Designing a minibinder against a PucR helix-turn-helix protein

The target was a PucR C-terminal helix-turn-helix domain-containing protein from Actinomycetes, possibly a single domain of it. Its binding site was a largely helical surface combining hydrophobic and charged side chains. All structures and binding outcomes here came from computation, not from experiment.

Target sequence: MRLTSRCPHGATSFEDLGVIRVLDTGDGGAKLRRFVRDWLGPLLDYDTHNRSHLVRTLSHHLDCGGNYDHTAAALVIHRSTLRYRLQRIREISGLDLAEAGNRLNLHVATRAWRILDGPQGRT

Starting binder, 86 residues: HPSRSMLRAMRRQAKAAHRMARQAIRRLRRGREEGDEGAEEANRADEIALEGLLVVLSELLGIFDEAGMDTPRIREIRAFYNRVTA

Predicted structure:
């Protein structure tokens, strides 16, 4: 008998992240807004306090498929600046950006944040 | 590299995301045709959801390509994705 009260394996872990469920809009987007806060909250708080652009940097990095040259070009910054910001993102979020589930969830969250006018998007 | 069981789960999610994205598009088209000003908040929620679903599909289609998975259902989902994002 196999007992799986939780599943640390990738397949069920990927399903357990629930990204598809938060994109079902029956609640007017309430779950999606909470999802954005859950995944980006530490970075959003840091950016607000420090007047920085880590969430914007992460958003472009994910849009570029993790390609450093494309990301640095899109942000008009040097690769060394991008490397520093990505290290800060890892430290502040505590997330492994190479993990496919984290990358998927962060990608959805940053796209939703962009539409919801993230705090750094205001004057 | 994803296991076979993970690839099966990803296929199920791609099918669900495809279905939900089509439904969101239909709701957005109905909202535009009716011109209901009270529907702006609902339309915005559908726009955000559609954006997220398309991100899910782009990531999963990339994984299927790397895994060499090319089934009729995957081709259908890819064609849909390309049409919507063109």
């Amino acid at each position: 008998m196999r007992l799986t009260s939780r599943c640390p394996h990738g397949a069920t872990s990927f399903e357990d992240l629930g990204v598809i469920r938060v994109l079902d809009t029956g609640d007017g987007g309430a779950k999606l807004r909470r999802f954005v806060r859950d995944w980006l909250g530490p970075l959003l708080d840091y950016d607000t306090h420090n007047r920085s652009h880590l969430v914007r940097t992460l958003s472009h990095h994910l849009d570029c498929g993790g390609n450093y040259d494309h990301t640095a070009a899109a942000l008009v910054i040097h690769r060394s600046t991008l490397r520093y910001r990505l290290q800060r993102i890892r430290e502040i979020s505590g997330l492994d950006l190479a993990e496919a589930g984290n990358r998927l969830n962060l990608h959805v969250a940053t796209r939703a944040w962009r539409i919801l006018d993230g705090p750094q998007g205001r004057t | 590299h994803p296991s076979r069981s993970m690839l099966r789960a990803m296929r199920r999610q791609a099918k669900a995301a495809h279905r939900m994205a089509r439904q969101a598009i239909r709701r957005l088209r109905r909202g535009r045709e009716e011109g209901d000003e009270g529907a702006e908040e609902a339309n915005r929620a559908d726009e955000i959801a559609l954006e997220g679903l398309l991100v899910v599909l782009s990531e999963l289609l990339g994984i299927f390509d790397e895994a060499g998975m090319d089934t009729p259902r995957i081709r259908e989902i890819r064609a849909f994705y390309n049409r919507v994002t063109a």

Initially, the binder's first helix laid Met10, Gln13 and Met20 along target Phe14, Ile20 and Asp24. Its second helix supplied most of the interface, including contacts with target Leu23, Thr25, Leu32 and the helical face from Leu104 to Leu116. Each step altered the running best, beginning with this design.

1. Carrying glutamate 47 to tyrosine, the binder was about unchanged in predicted binding. Although position 47 lay on the second helix, neither side chain made steady contact with the target, so the aromatic ring apparently had nothing to work with. The starting design remained the running best.

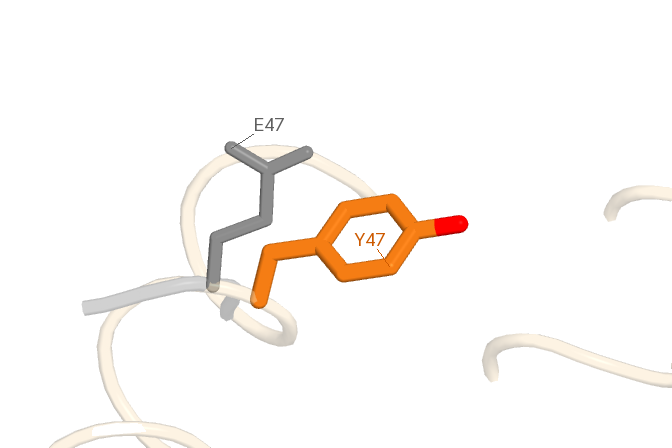
Glutamate 47 to tyrosine is shown with the old side chain gray and the new one orange; target residues, blue in close-ups, are too distant to appear. Throughout, dashed lines are the polar contacts of just the one model drawn; a bond that most other predictions lack is treated as absent in the text.

2. For alanine 45 to isoleucine with aspartate 46 to glutamine, predicted binding was higher. On the second helix, Ile45 kept alanine's contact with target Thr25 and also reached Gly28 and Gly29, while Gln46 preserved the hydrogen bond to Thr25. Glycines leave backbone exposed, which a larger side chain can cover. Elsewhere, binder Glu41 gained a salt bridge to target Arg33 and binder Ile63 met target Phe14, though binder Glu59 left target Leu104. Both substitutions were carried forward, their separate contributions unknown.

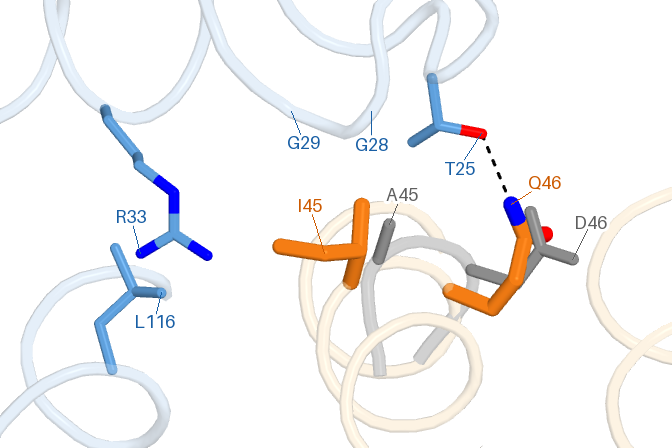
Alanine 45 to isoleucine and aspartate 46 to glutamine appear with target Thr25, Gly28, Gly29 and Arg33.

3. With glutamine 13 to tryptophan, glutamate 47 to alanine and isoleucine 63 to methionine in place, the binder was predicted to underperform the running best. On the first helix, Trp13 added target Phe14, Glu15 and Asp16 to glutamine's contacts with Leu17 and Ile20. Ala47 lost a faint touch on target Ile115, and Met63 stayed against target Phe14. These broader contacts did not explain the decline, and the set was dropped.

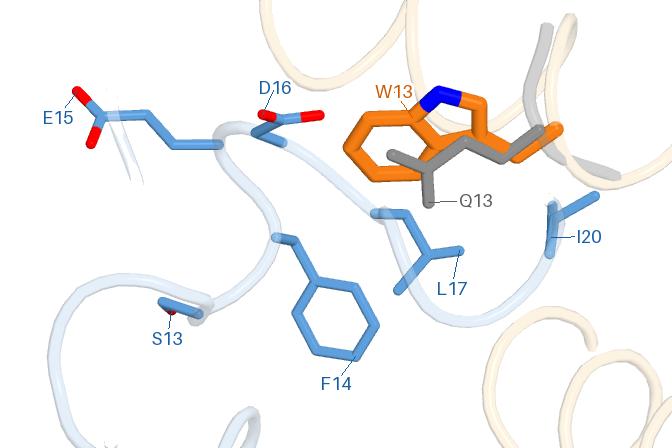
Glutamine 13 to tryptophan appears with target Phe14, Glu15, Asp16, Leu17 and Ile20.

4. The computed affinity of the glycine 52 to leucine variant came out far ahead of the running best. Gly52, in the second helix, had only grazed target Leu23 and Val108, whereas leucine nestled against Leu23, Leu32, Arg111 and Ala112. It probably filled a hydrophobic hollow, and leucine also favors a helix more than glycine does. The binder shifted: its Glu59 gained a salt bridge to target Arg103, a hydrogen bond to His107 and contact with Leu104, while a few contacts, including binder Glu41's salt bridge, disappeared. Leu52 was kept.

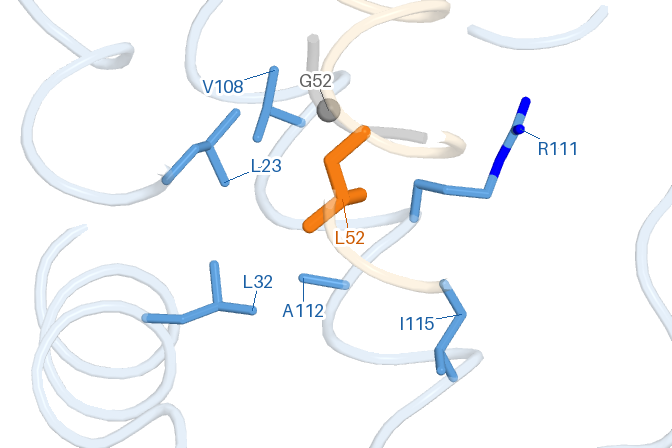
Glycine 52 to leucine appears with target Leu23, Leu32, Val108, Arg111 and Ala112.

5. Introduced into the binder, arginine 26 to glutamate gave a predicted affinity that was essentially conserved. This first-helix position had no lasting target contact before or after, which probably explained why its charge could be reversed. The substitution was not retained.

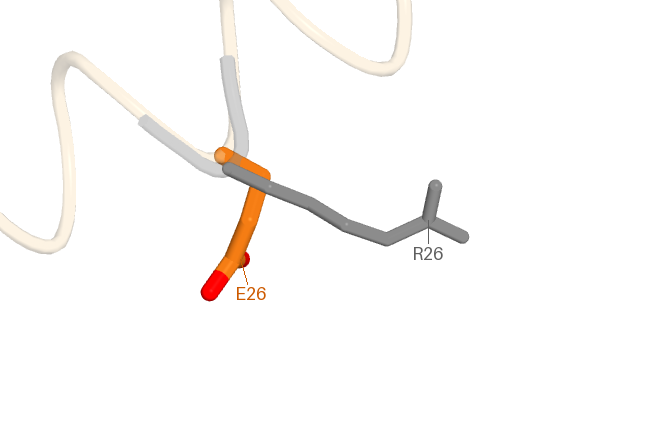
Arginine 26 to glutamate appears with no target residue near enough to draw.

6. According to the prediction, glutamine 13 to asparagine, glutamine 23 to glutamate and glutamate 59 to lysine made the binder far worse at holding the target. The shorter Asn13 lost target Phe14, and position 23 stayed out of contact. Lys59 gave up the hydrogen bond to target His107 and replaced the salt bridge with a positive charge beside Arg103. Repulsion plausibly contributed, though it was not isolated, and none of these was kept.

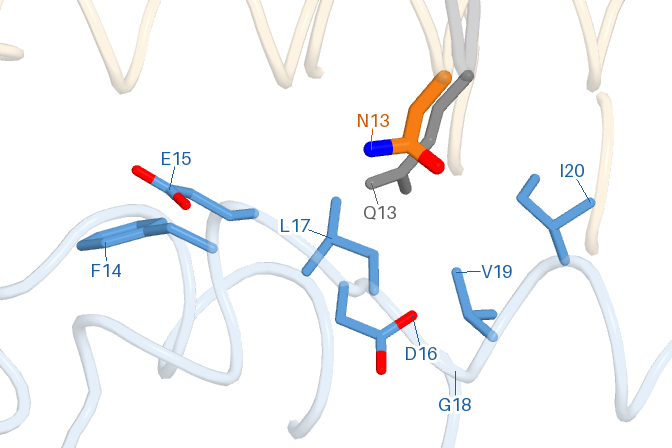
Glutamine 13 to asparagine appears with target Phe14, Leu17, Val19 and Ile20.

7. Carrying alanine 17 to tryptophan and isoleucine 63 to aspartate, the binder was greatly impaired in modelled binding. Ala17 had brushed target Ile20, while Trp17 leaned on target Phe14. Asp63 traded contact with target Ala100 for a salt bridge to Arg103. The binder moved, and its Leu52 and Gln13 lost target Leu23 and Ile20, respectively. Disturbed packing may have outweighed the new charge pair, and the variant was discarded.

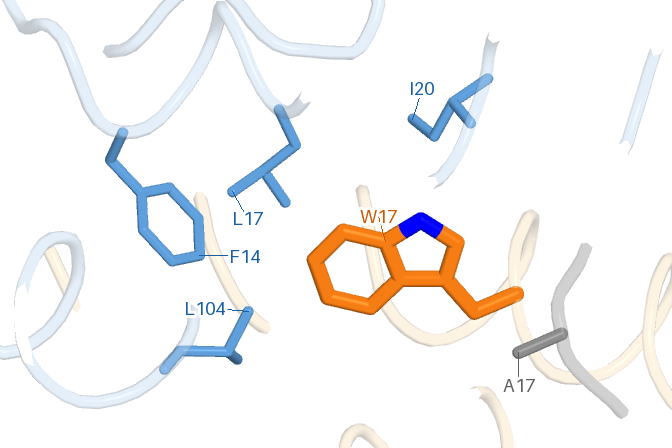
Alanine 17 to tryptophan appears with target Phe14, Leu17, Ile20 and Leu104.

8. For arginine 12 to lysine with glutamate 59 to methionine, computed binding was much lower. Position 12, on the first helix, engaged the target in neither form. Met59 still rested on target Leu104 and His107 but made no salt bridge or hydrogen bond, suggesting that packing alone could not replace glutamate's polar interactions. The running best stood.

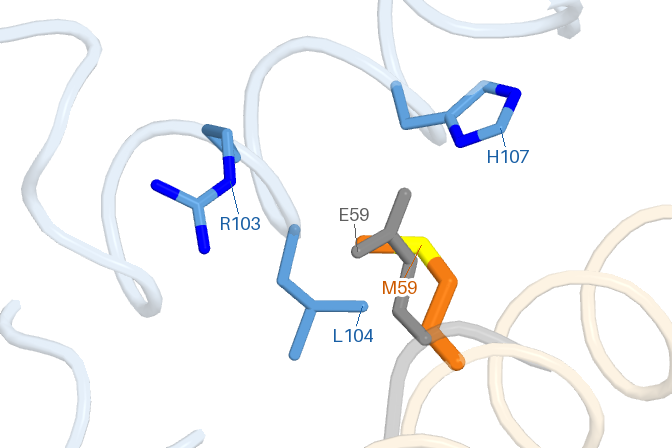
Glutamate 59 to methionine appears with target Arg103, Leu104 and His107.

9. With glutamate 59 to arginine in place, the binder underperformed the running best in the prediction. Arg59 retained contact with target Leu104 and a hydrogen bond to His107, but set a like charge against Arg103. Binder Ile63 also lost target Ala100. This lone substitution, which was not kept, pointed to the value of a negative charge at position 59.

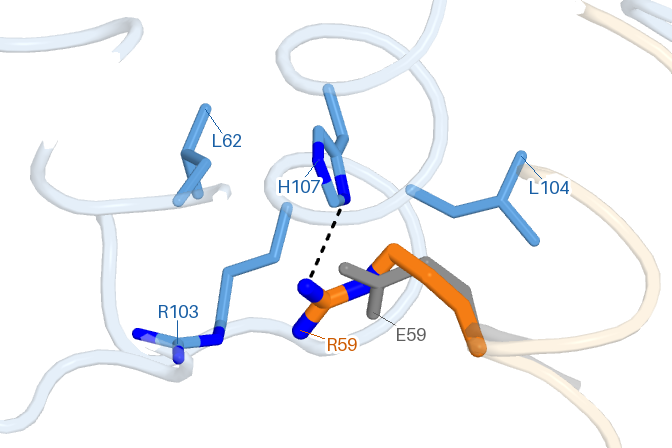
Glutamate 59 to arginine appears with target Leu62, Arg103, Leu104 and His107.

10. The expected affinity of the variant combining glutamate 59 to arginine, methionine 69 to glutamate and asparagine 82 to glutamate came out behind the running best. Arg59 again faced target Arg103. Binder positions 69, in a loop, and 82, on the third helix, remained off the interface, so their new negative charges apparently could not replace the local one. All were dropped.

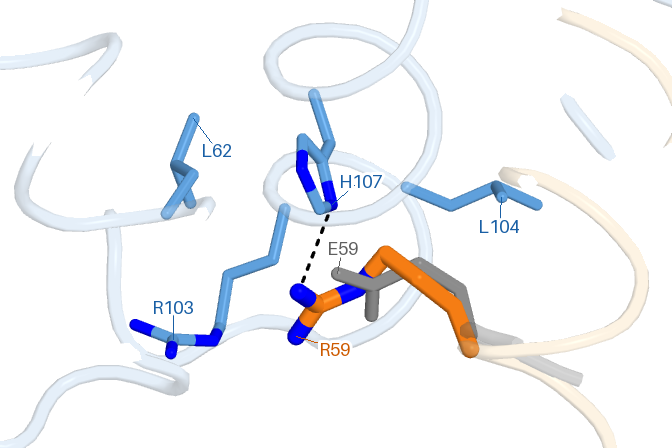
Glutamate 59 to arginine is drawn beside target Leu62, Arg103, Leu104 and His107.

11. Introduced together, methionine 6 to alanine and threonine 71 to serine left predicted affinity roughly conserved. Ala6, on the first helix, lost only a glancing contact with target Glu99, and loop position 71 had no steady partner either way. Neither seemed important, and neither was adopted.

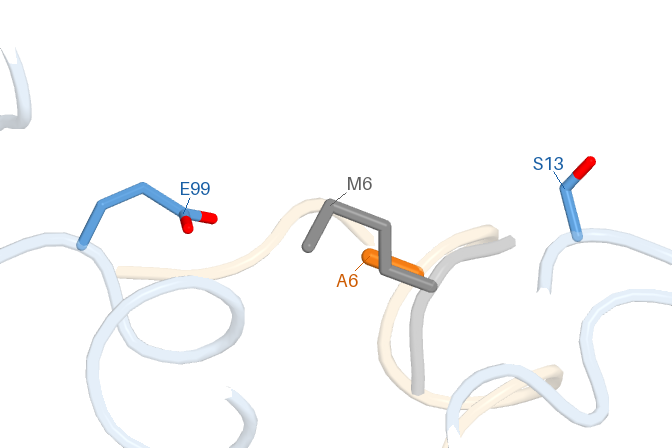
Methionine 6 to alanine appears with target Ser13 and Glu99.

12. According to the prediction, alanine 16 to leucine with leucine 52 to tryptophan made the binder far worse at holding the target. Ala16 had skimmed target Leu17 and Ile20, while Leu52 had occupied the hollow. The variant could not be placed reliably, so its contacts were unknown. Tryptophan may have been too bulky, but a role for Leu16 could not be excluded. Both were discarded.

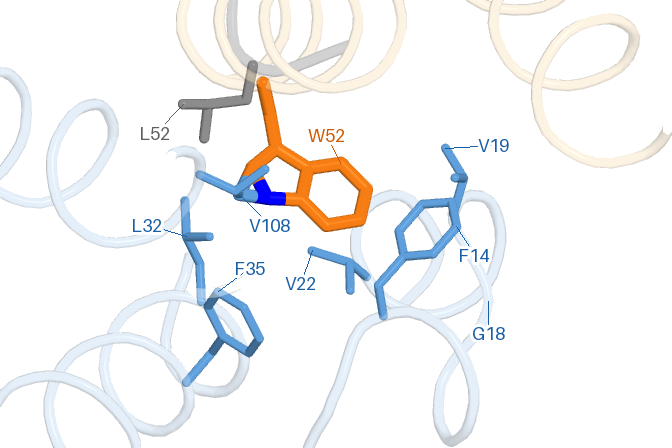
Leucine 52 to tryptophan appears with target Phe14, Val19, Val22, Leu32, Phe35 and Val108.

13. Carrying methionine 20 to lysine, glutamate 51 to glutamine and glutamate 59 to alanine, the binder was severely impaired in predicted binding. Lys20 kept target Ile20 but lost Leu23 and Asp24. Gln51 lost the salt bridge to target Arg111, and Ala59 let go of target Arg103 and His107, scarcely reaching Leu104. Losses of packing and charge pairing probably added up, and the running best stood.

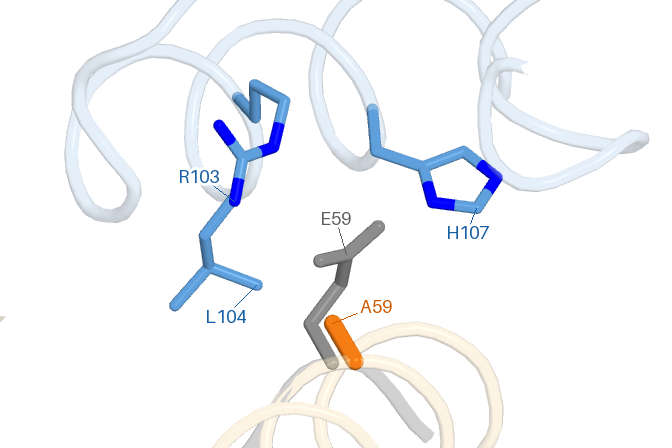
Glutamate 59 to alanine appears with target Arg103, Leu104 and His107.

14. For methionine 6 to threonine with leucine 52 to phenylalanine, modelled binding was much lower. Thr6 lost the faint contact with target Glu99. Phe52 retained target Leu32 and Ala112 and reached Val22, but lost Leu23 and Arg111. Since position 6 had tolerated alanine, a poorly fitting ring was the likelier cause. The pair was dropped.

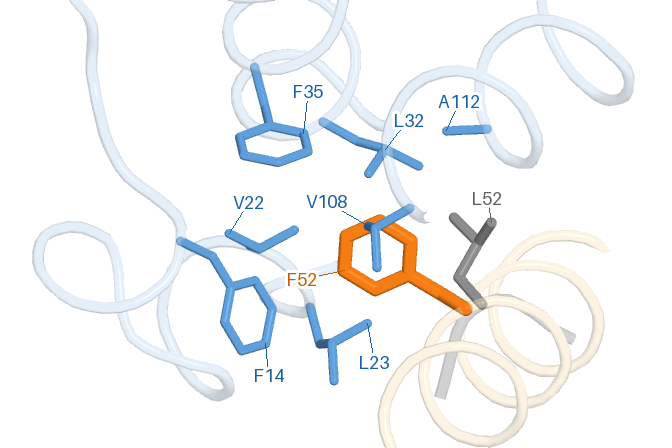
Leucine 52 to phenylalanine appears with target Val22, Leu23, Leu32 and Ala112.

15. With leucine 52 to isoleucine in place, the binder was predicted to underperform the running best. Ile52 still met target Leu23, Leu32 and Ala112 but missed Arg111. Isoleucine matches leucine in size but branches nearer the backbone, so shape appeared to matter as well as hydrophobicity. Leu52 stayed.

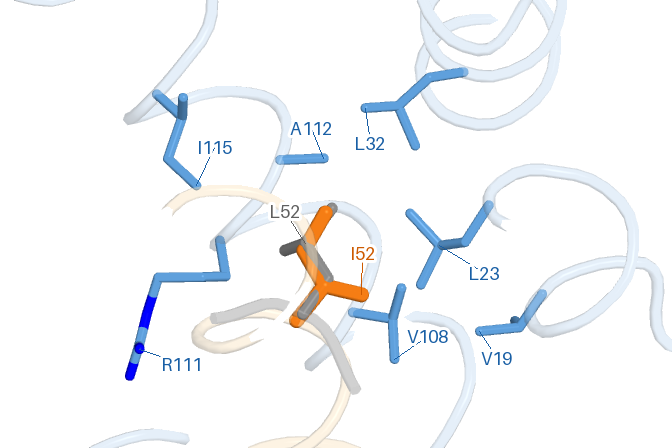
Leucine 52 to isoleucine appears with target Leu23, Leu32, Arg111 and Ala112.

16. The computed affinity of the methionine 6 to glutamate variant came out about even with the running best. A marginal contact with target Glu99 became an encounter between like charges, perhaps softened by water at the interface's edge. The substitution was not kept.

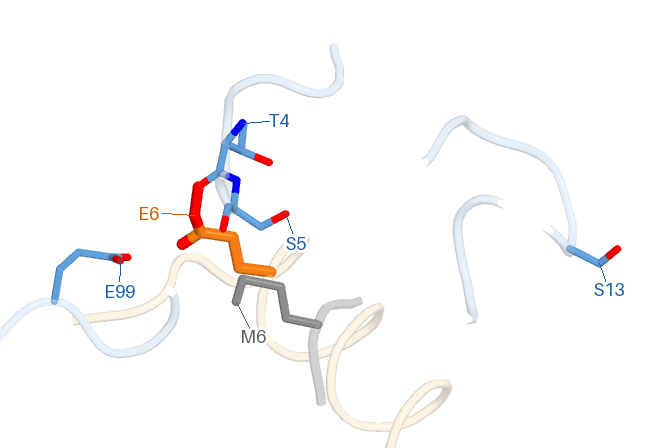
Methionine 6 to glutamate appears with target Thr4, Ser5, Ser13 and Glu99.

17. Introduced into the binder, methionine 6 to lysine gave an expected affinity that was largely conserved. Lys6 formed a salt bridge with target Glu99, which methionine had hardly reached. Since opposite charges fared alike here, this peripheral pairing probably counted for little. Met6 remained.

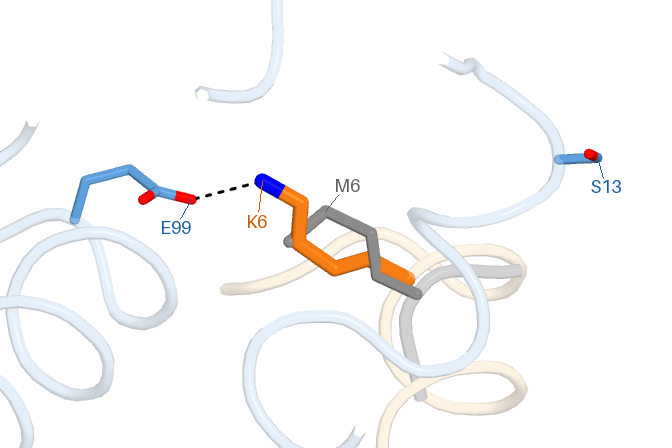
Methionine 6 to lysine appears with target Ser13 and Glu99.

18. According to the prediction, glutamine 13 to methionine, isoleucine 48 to asparagine and isoleucine 63 to valine made the binder better at holding the target. Met13 kept target Phe14 and exchanged Leu17 and Ile20 for Val19, a plausible setting for a flexible nonpolar side chain. On the second helix, Asn48 stayed against target Ile115, while Val63 eased off target Ala100, only grazing it and Arg103. Binder Leu52 gained target Ile115, and binder Glu51 lost its packing against target Arg111. No substitution could be credited alone, and all three were kept.

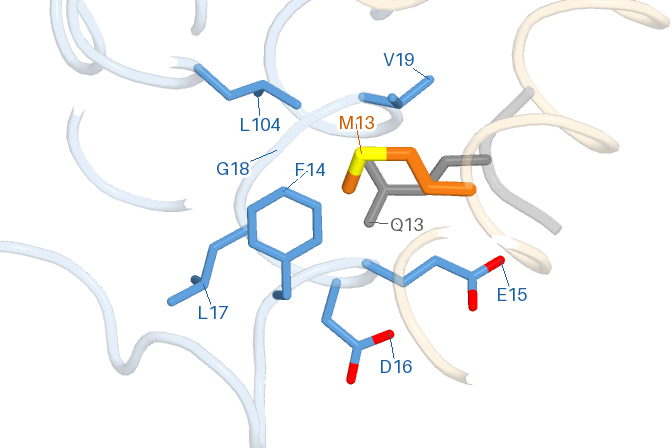
Glutamine 13 to methionine appears with target Phe14, Leu17, Val19 and Leu104.

The overall best came from step 18 and was predicted to bind far better than the start. It carried Met13, Ile45, Gln46, Asn48, Leu52 and Val63 as its substitutions.

Final binder: HPSRSMLRAMRRMAKAAHRMARQAIRRLRRGREEGDEGAEEANRIQENALELLLVVLSELLGVFDEAGMDTPRIREIRAFYNRVTA

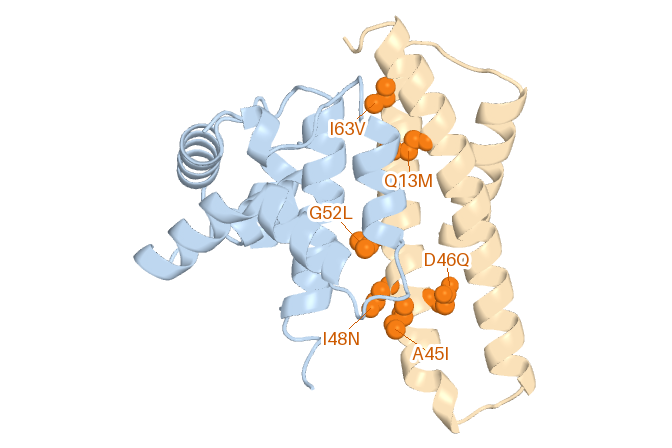
The whole final complex shows the target in pale blue, the binder in pale orange and side chains differing from the start as orange spheres.

The predictions favored a binder whose second helix combined close hydrophobic packing with well-placed acidic side chains. The clearest preferences were leucine at 52, against target Leu32, Arg111, Ala112 and Ile115, and glutamate at 59, paired with target Arg103 and His107. Binder Glu51 formed a salt bridge to target Arg111, although it was never tested alone. Nonpolar binder residues Met10, Met13, Met20, Ile45, Leu53, Val55 and Leu60 supplied most of the surrounding packing, their individual worth unresolved.

The predictions disfavored glycine or isoleucine at binder position 52, the variants with aromatic rings there, and every variant lacking Glu59. Combinations placing tryptophan at 13 or 17 also fared poorly, while changing the charge at binder positions 6, 26 or 47 offered no predicted gain.